# An antibody Fv against Sm D2, side chain by side chain

Our target was small nuclear ribonucleoprotein Sm D2: MTATRNHSQVLINCRNNRKLLARVKAFDRHCNMVLENVKEMWTEKSGKDGKKGVNKDRFISKMFLRGDSVILVLLS

Our starting design was this antibody Fv: VH: QVQLVQSGAEVKKPGASVKVSCKAFGYIFLLHKMHWVRQAPGQGLEWVGWIDPMNLETRYAQKFQGRVTMTRDTSISTAYMELSRLRSDDTAVYYCARADTLKNEALDSWGQGTMVTVSS VL: DIQMTQSPSSVSASVGDRVTIACQASQYVEKDLNWYQQRPGKAPQLLIYAASNLQSGVPSRFSGSGSGTDFTLTINSLQPEDFATYYCQQDEYYPWTFGGGTKLEIK

The two are predicted to dock like this:
Amino acid sequence: MTATRNHSQVLINCRNNRKLLARVKAFDRHCNMVLENVKEMWTEKSGKDGKKGVNKDRFISKMFLRGDSVILVLLS
Amino acid sequence: QVQLVQSGAEVKKPGASVKVSCKAFGYIFLLHKMHWVRQAPGQGLEWVGWIDPMNLETRYAQKFQGRVTMTRDTSISTAYMELSRLRSDDTAVYYCARADTLKNEALDSWGQGTMVTVSS
Amino acid sequence: DIQMTQSPSSVSASVGDRVTIACQASQYVEKDLNWYQQRPGKAPQLLIYAASNLQSGVPSRFSGSGSGTDFTLTINSLQPEDFATYYCQQDEYYPWTFGGGTKLEIK
């Protein structure tokens, strides 16, 4: 796992329709990542036709993200 | 500070298409849906639709379905709205507006507007 | 589509007055109701979101209330810069719909 010296946030789009705004502390060649200060964001769909979905978020101080869960990584 | 800068005014003939651009500054472009809202001269506001720039999901008001296409270019943080088969009642100022996910998707920043005039 | 009915369509008032603008939705929209101010020749600006939350940078003389179908924007102690058109907008059910606007004019 390669450690980073970068303090910039990245935006990660995941397969489970979650967006992660986080700092990358370490990563490997398979895009497995150790993330800090993660804001996880998603939308919960309403069961009613035509109704707005509900946006949710939560804070995760530190997490491990499997590379196979990653669709897209954007530098901010 | 969030800023949305739109392309310049357009004059079109009926049957043509128009593509309006909206360049975003001051926030992470992919985190927020971009909406389009129009206003005919002397009239109120009418919602056209939105694009989620992360996954390209779109939602259009039914009256525009089949005539409007919303796209984006992440490399320049720009959203686009294209309206085809223009008619005179499409004459309006077209605004882009950011939906803030932290404010229940309220439209908290607006572009300056692009006047589109459709004249025969 | 949800119809948004604003009243009055115009109001004439003096600096220092208190003004109340009503907005009625044709269906329940819970608290998914926003208020915008539009000065002549300018883009709309968000004032209130989710019925009662004040947008950052908006003076505290603006307030919003209501839920369900009946909503109110109140402006206390009108200032010269408050003379504009005000729109309510629901964002509970697609398509998003706006009220017809209330033009606030100087007396």

The site had two parts. Strands of the target presented Leu11, Ile12, Leu72 and Leu74 beside the polar Asn13 and Lys19, facing the heavy chain. A lysine-rich loop presented Gly50, Lys51 and Lys52, mostly to the light chain.

All structures and binding outcomes here were predicted by computation, not measured. I will mark antibody residues as heavy or light, numbered sequentially along each chain; every other residue belongs to the target.

## Around Lys52 and the heavy-chain loops

We began with light D91Q in CDR-L3, where the aspartate had made a salt bridge and a backbone hydrogen bond with Lys52. Predicted affinity decreased. The variant could not be placed reliably on the target, so we can only infer that the neutral amide was a poorer partner for the lysine.

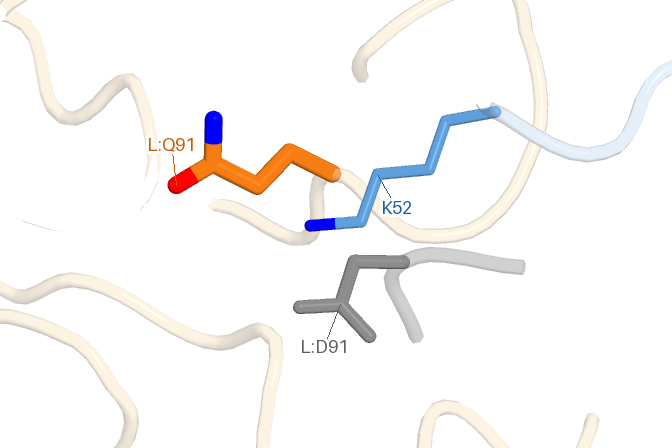
Light D91Q is shown beside Lys52, with the old side chain gray, the new one orange and the target blue. Only one of the repeated predictions is pictured each time, with dashes for its possible hydrogen bonds; the text counts only contacts that most of the models share.

The next variant paired heavy L31Y in CDR-H1 with heavy E57P in CDR-H2. The leucine had grazed Leu11, and the glutamate had held no steady contact. Predicted affinity decreased, and the binding geometry was uncertain. The larger ring or proline's constrained backbone could have been responsible.

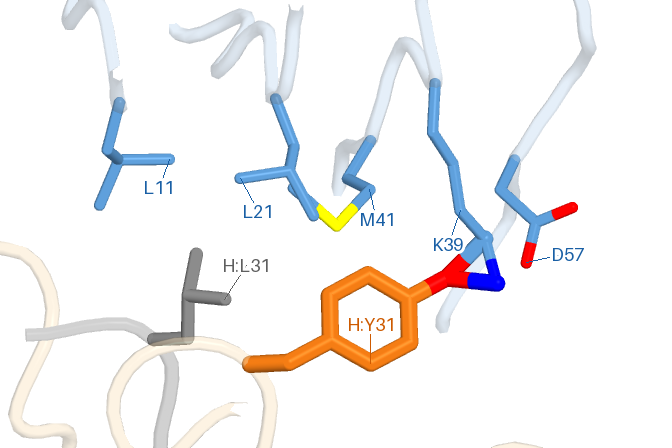
Heavy L31Y is shown with Leu11, Leu21, Lys39, Met41 and Asp57.

Then came heavy K33Y, M34L and E105Y with light W96T. The first two positions had no stable target partner, while heavy Glu105 had hydrogen-bonded to Asn55 and light Trp96 had rested against Lys52. This too decreased predicted affinity, so the starting design stood. Replacing two contacting residues was a plausible cause, but there was no trustworthy pose to check.

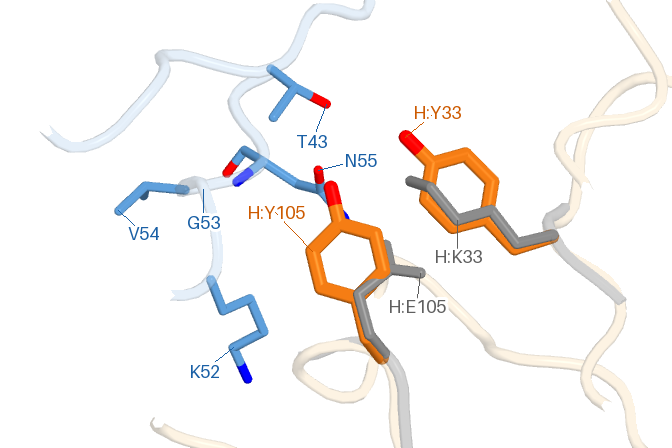
Heavy E105Y and K33Y are overlaid on the earlier design's pose, near Thr43, Lys52 and Asn55.

## Heavy position 54 and the strand surface

Now consider heavy M54F with heavy N104D. The methionine, in CDR-H2, had lain against Asn13 and Lys19; the asparagine, in CDR-H3, had made a backbone hydrogen bond to Lys52. Predicted affinity increased, and this became the best design so far. Both positions kept their contacts, while the phenylalanine also reached Leu11 and the aspartate added a salt bridge to Lys52. Either mutation might have helped, although light Tyr94 lost its packing against Gly50.

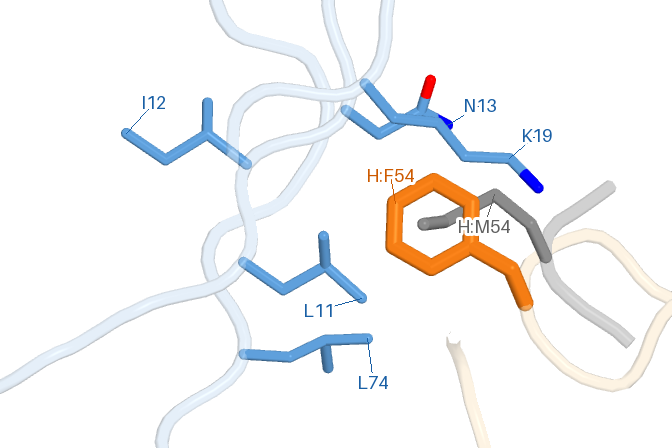
Heavy M54F is shown among Leu11, Ile12, Asn13, Lys19 and Leu74.

What about reversing only one of them? Heavy F54M removed the ring that had touched Leu11, Asn13 and Lys19. Predicted affinity held about level, and the phenylalanine stayed. Methionine covered the same residues. That pointed to heavy position 104 for the earlier gain, without establishing its salt bridge as the cause.

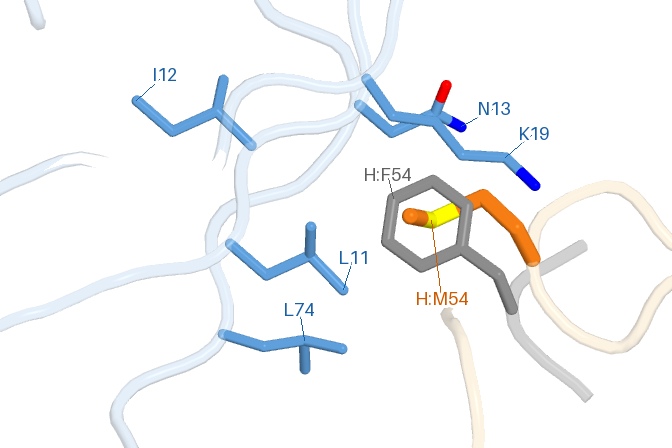
Heavy F54M is shown against Leu11, Ile12, Asn13, Lys19 and Leu74.

## Charges in CDR-L1 and CDR-H3

Light D32N neutralized a CDR-L1 aspartate that had formed a salt bridge with Lys52. There was little change in predicted affinity, and the mutation was not kept. The asparagine only brushed the lysine, whose other partners may have sufficed.

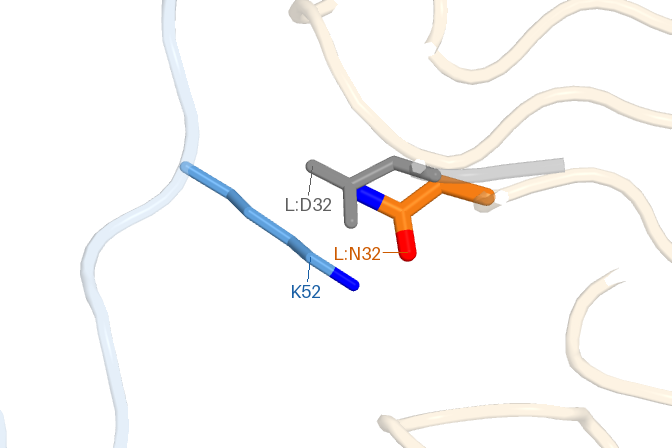
Light D32N is shown next to Lys52.

Heavy T101E put an acid in CDR-H3, where threonine had lightly touched Asn55. Predicted affinity stayed much the same, so threonine remained. The glutamate skimmed Lys39 and Met41, apparently without forming a useful charge pair.

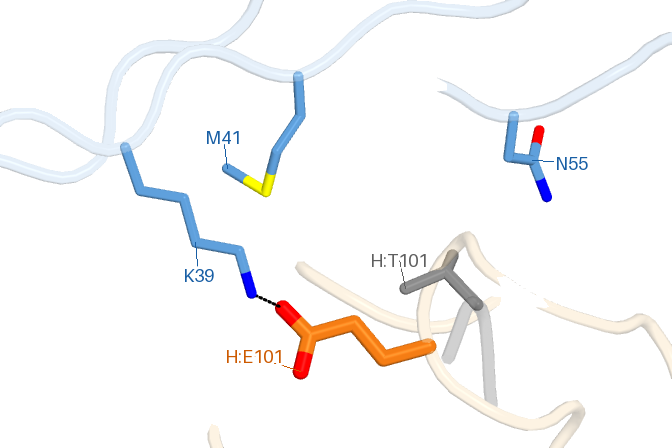
Heavy T101E is shown with Lys39, Met41 and Asn55.

Next, heavy D104L came with light Y94F. The aspartate had held Lys52 by a salt bridge and a backbone hydrogen bond; the tyrosine had leaned on Lys52 and bonded backbone to backbone with Gly50. Predicted affinity was essentially unchanged, and neither mutation went forward. The leucine scarcely reached Lys52, and the phenylalanine kept only the backbone bond. The contacts did not explain why those losses cost so little, but this salt bridge looked dispensable.

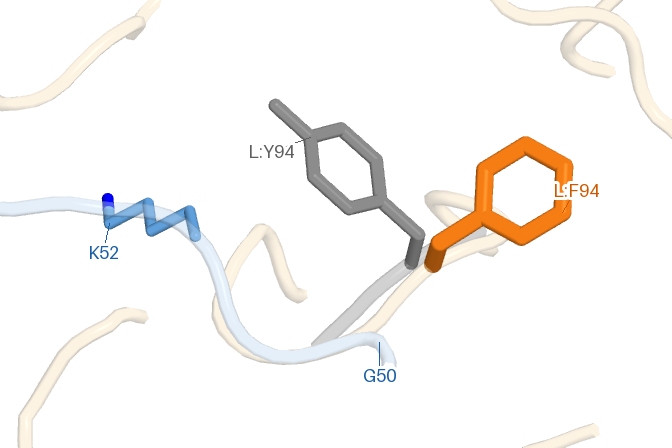
Light Y94F is shown beside Gly50 and Lys52.

## Across the strands and the lysine loop

Another variant combined heavy F54M, L102S and D104N with light E92D. Heavy Phe54 had covered Leu11, Asn13 and Lys19, heavy Leu102 had grazed Lys39, and heavy Asp104 had paired with Lys52. Light Glu92 had packed and formed a salt bridge with Lys51, while bonding to the backbone of Lys52.

Predicted affinity increased, and all four mutations were carried forward. The methionine kept the ring's contacts, the serine had no steady partner, and the asparagine traded the salt bridge for a hydrogen bond. Light Asp92 lost its packing but kept both polar links. Nearby, heavy Glu105 settled against Lys52, light Tyr93 reached Gly50, and light Tyr94 shifted its packing from Lys52 to Gly50. Perhaps the loop fitted better, though no single mutation could take the credit.

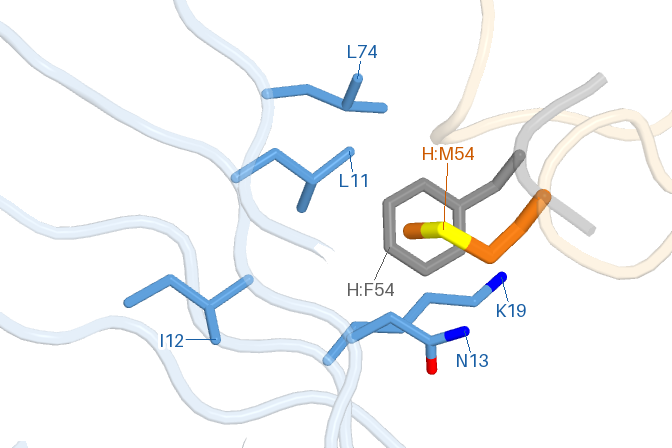
Heavy F54M is shown facing Leu11, Ile12, Asn13, Lys19 and Leu74.

On that background came heavy R59S and light D32E. The arginine had just reached Gly50, and the aspartate had bridged to Lys52. Predicted affinity hardly moved, and the pair was set aside. The glutamate preserved the salt bridge, while the serine made no lasting contact. Heavy Asn104 lost a hydrogen bond to Lys52 and light Tyr94 its packing on Gly50, apparently at little net cost.

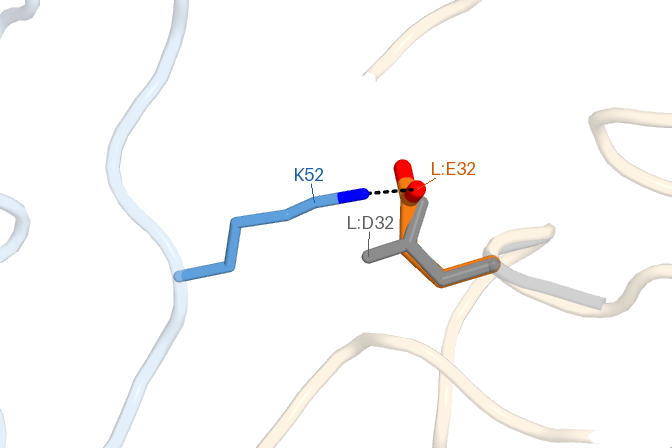
Light D32E is shown with Lys52.

Light Y93W enlarged a CDR-L3 ring that had lain against Gly50 and Lys51. Predicted affinity was similar, so tyrosine stayed. Tryptophan kept those contacts and added Lys48, but touching a flexible lysine may have been worth little.

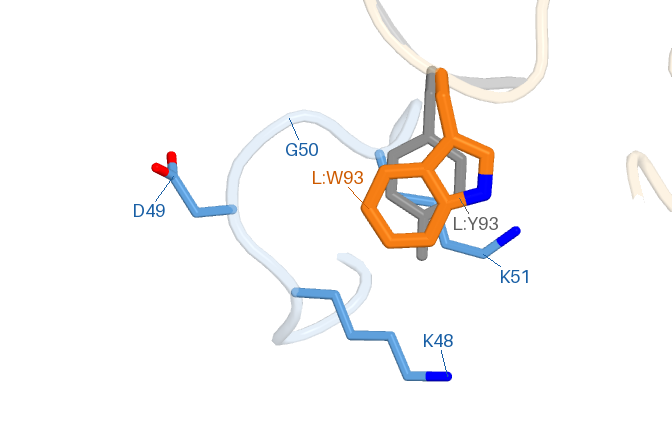
Light Y93W is shown along Lys48, Asp49, Gly50 and Lys51.

## CDR-H1 and the strand leucines

Heavy L30G removed a side chain that had packed against Leu74. The result was an increase in predicted affinity, making this the best design so far. Glycine itself only skimmed Leu11, Lys19 and Leu74. But notice the other residues: heavy Ile28 now packed against Leu11, and heavy Met54 gained Ile12 and Leu72. Less bulk, or a freer backbone, probably let them settle onto the strands.

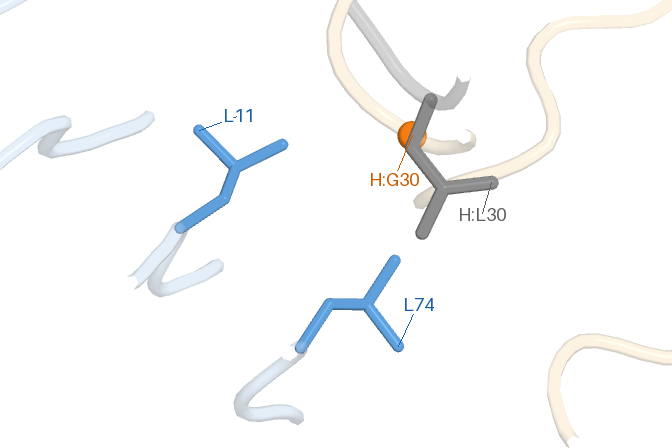
Heavy L30G is shown near Leu11 and Leu74.

## The light-chain loops and CDR-H2

Light E30D shortened a CDR-L1 acid that had formed a salt bridge with Lys51. Predicted affinity remained about level, and glutamate was retained. The aspartate lost steady contact, but light Asp92 may have been partner enough for that lysine.

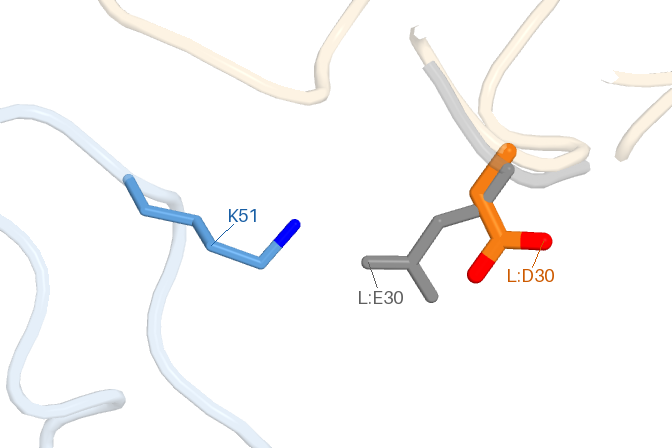
Light E30D is shown beside Lys51.

Light E30D then appeared with heavy M54F, light Y94I and light W96T. Besides the glutamate's bridge to Lys51, this involved the methionine's broad contact across the strands, the tyrosine's hold on Gly50 and the tryptophan's packing against Lys52.

Predicted affinity decreased sharply, and the variant was dropped. The phenylalanine missed Leu72 and Leu74, the isoleucine kept only the backbone bond to Gly50, and neither the aspartate nor the threonine held the target. Lys52 also lost its salt bridge with light Asp32 and a hydrogen bond with heavy Asn104. Both variants containing light W96T had fared worse, suggesting that the ring helped seat Lys52, though that mutation was never tested alone.

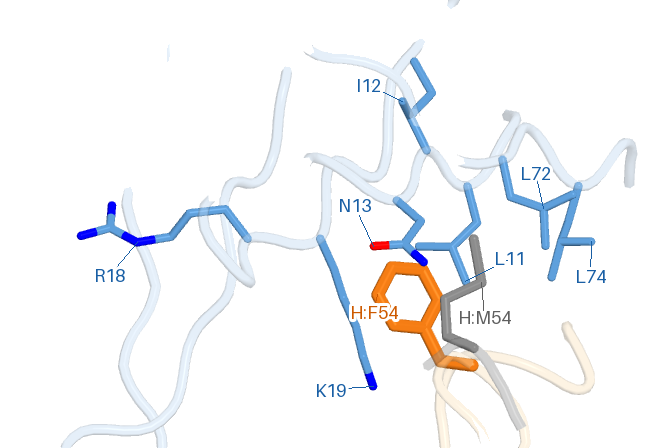
Heavy M54F is shown with Leu11, Ile12, Asn13, Lys19, Leu72 and Leu74.

Light D32Q replaced the aspartate bridging to Lys52 with a longer, neutral amide. Predicted affinity showed no real change, and aspartate stayed. Glutamine hydrogen-bonded to the lysine, while heavy Asn104 lost a hydrogen bond to it. As with asparagine earlier, charge seemed optional here.

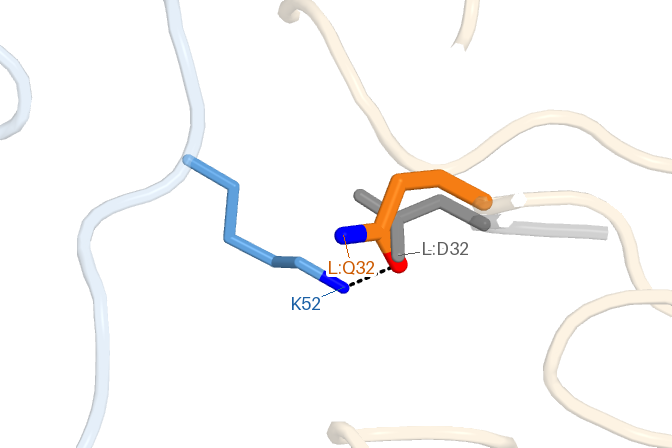
Light D32Q is shown near Lys52.

Heavy N55Y was paired with light Y94T. The asparagine, in CDR-H2, had brushed Asn13; the tyrosine had packed against Gly50 and bonded to its backbone. Predicted affinity decreased, so neither was kept. Yet heavy Tyr55 packed against Asn13 and Lys19 and hydrogen-bonded to the backbone of Asn17, while light Thr94 kept both Gly50 contacts. Heavy Gly30 also gained a backbone hydrogen bond to Lys19, heavy Arg59 a salt bridge with Asp49, and light Tyr93 a contact with Lys48. These contacts did not account for the decrease.

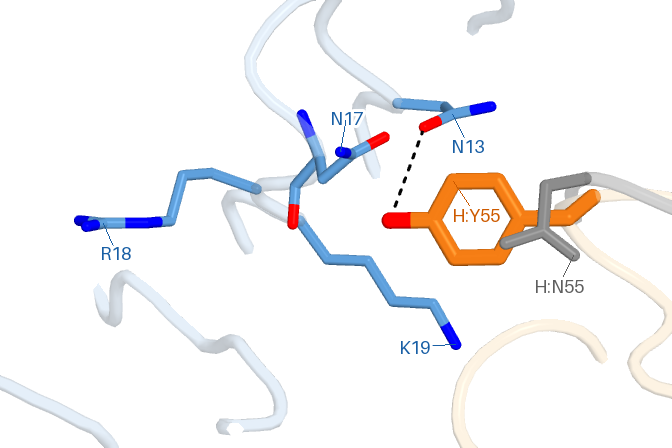
Heavy N55Y is shown with Asn13, Asn17, Arg18 and Lys19.

## The whole interface

The best design overall differed from the start by heavy L30G, heavy L102S and light E92D: VH: QVQLVQSGAEVKKPGASVKVSCKAFGYIFGLHKMHWVRQAPGQGLEWVGWIDPMNLETRYAQKFQGRVTMTRDTSISTAYMELSRLRSDDTAVYYCARADTSKNEALDSWGQGTMVTVSS VL: DIQMTQSPSSVSASVGDRVTIACQASQYVEKDLNWYQQRPGKAPQLLIYAASNLQSGVPSRFSGSGSGTDFTLTINSLQPEDFATYYCQQDDYYPWTFGGGTKLEIK

Its predicted affinity had increased greatly over the start, and its interface was modelled with moderate confidence.

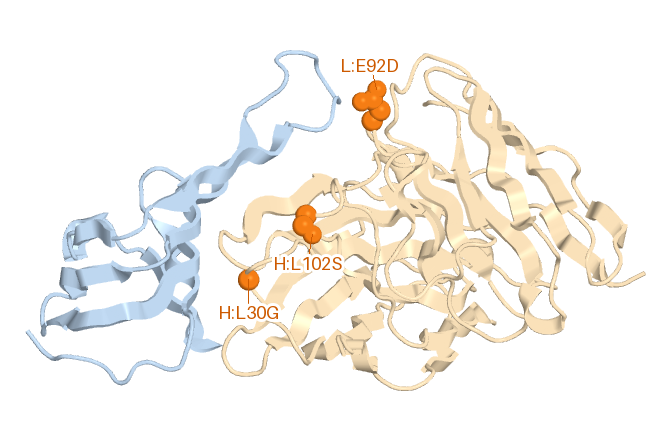
The final complex is shown with the target pale blue, the binder pale orange and side chains that differ from the start as orange spheres.

So what did this target want? At the lysine loop, the predictions favored acids alongside aromatic rings: light Asp91 and probably light Trp96 at Lys52, light Asp92 and an aromatic at light 93 against Lys51, and light Tyr94 at Gly50. Heavy Asn104 and Glu105 supplied hydrogen bonds to the target's Lys52 and Asn55, respectively. The salt bridges from light 30, light 32 and heavy 104 each appeared optional.

On the strands, the predictions favored hydrophobic packing from heavy Ile28, heavy Leu31 and a flexible heavy Met54, with glycine at heavy 30 apparently making room. In the final model, heavy Asp52 also paired with Lys19, and heavy Glu57 with Lys45.

The predictions argued against neutralizing light Asp91. Less directly, since these mutations came in combinations, they disfavored removing the rings at light 94 and 96, placing tyrosine at heavy 31, 33, 55 or 105, and putting proline at heavy 57. Adding contacts was not in itself enough to increase predicted affinity.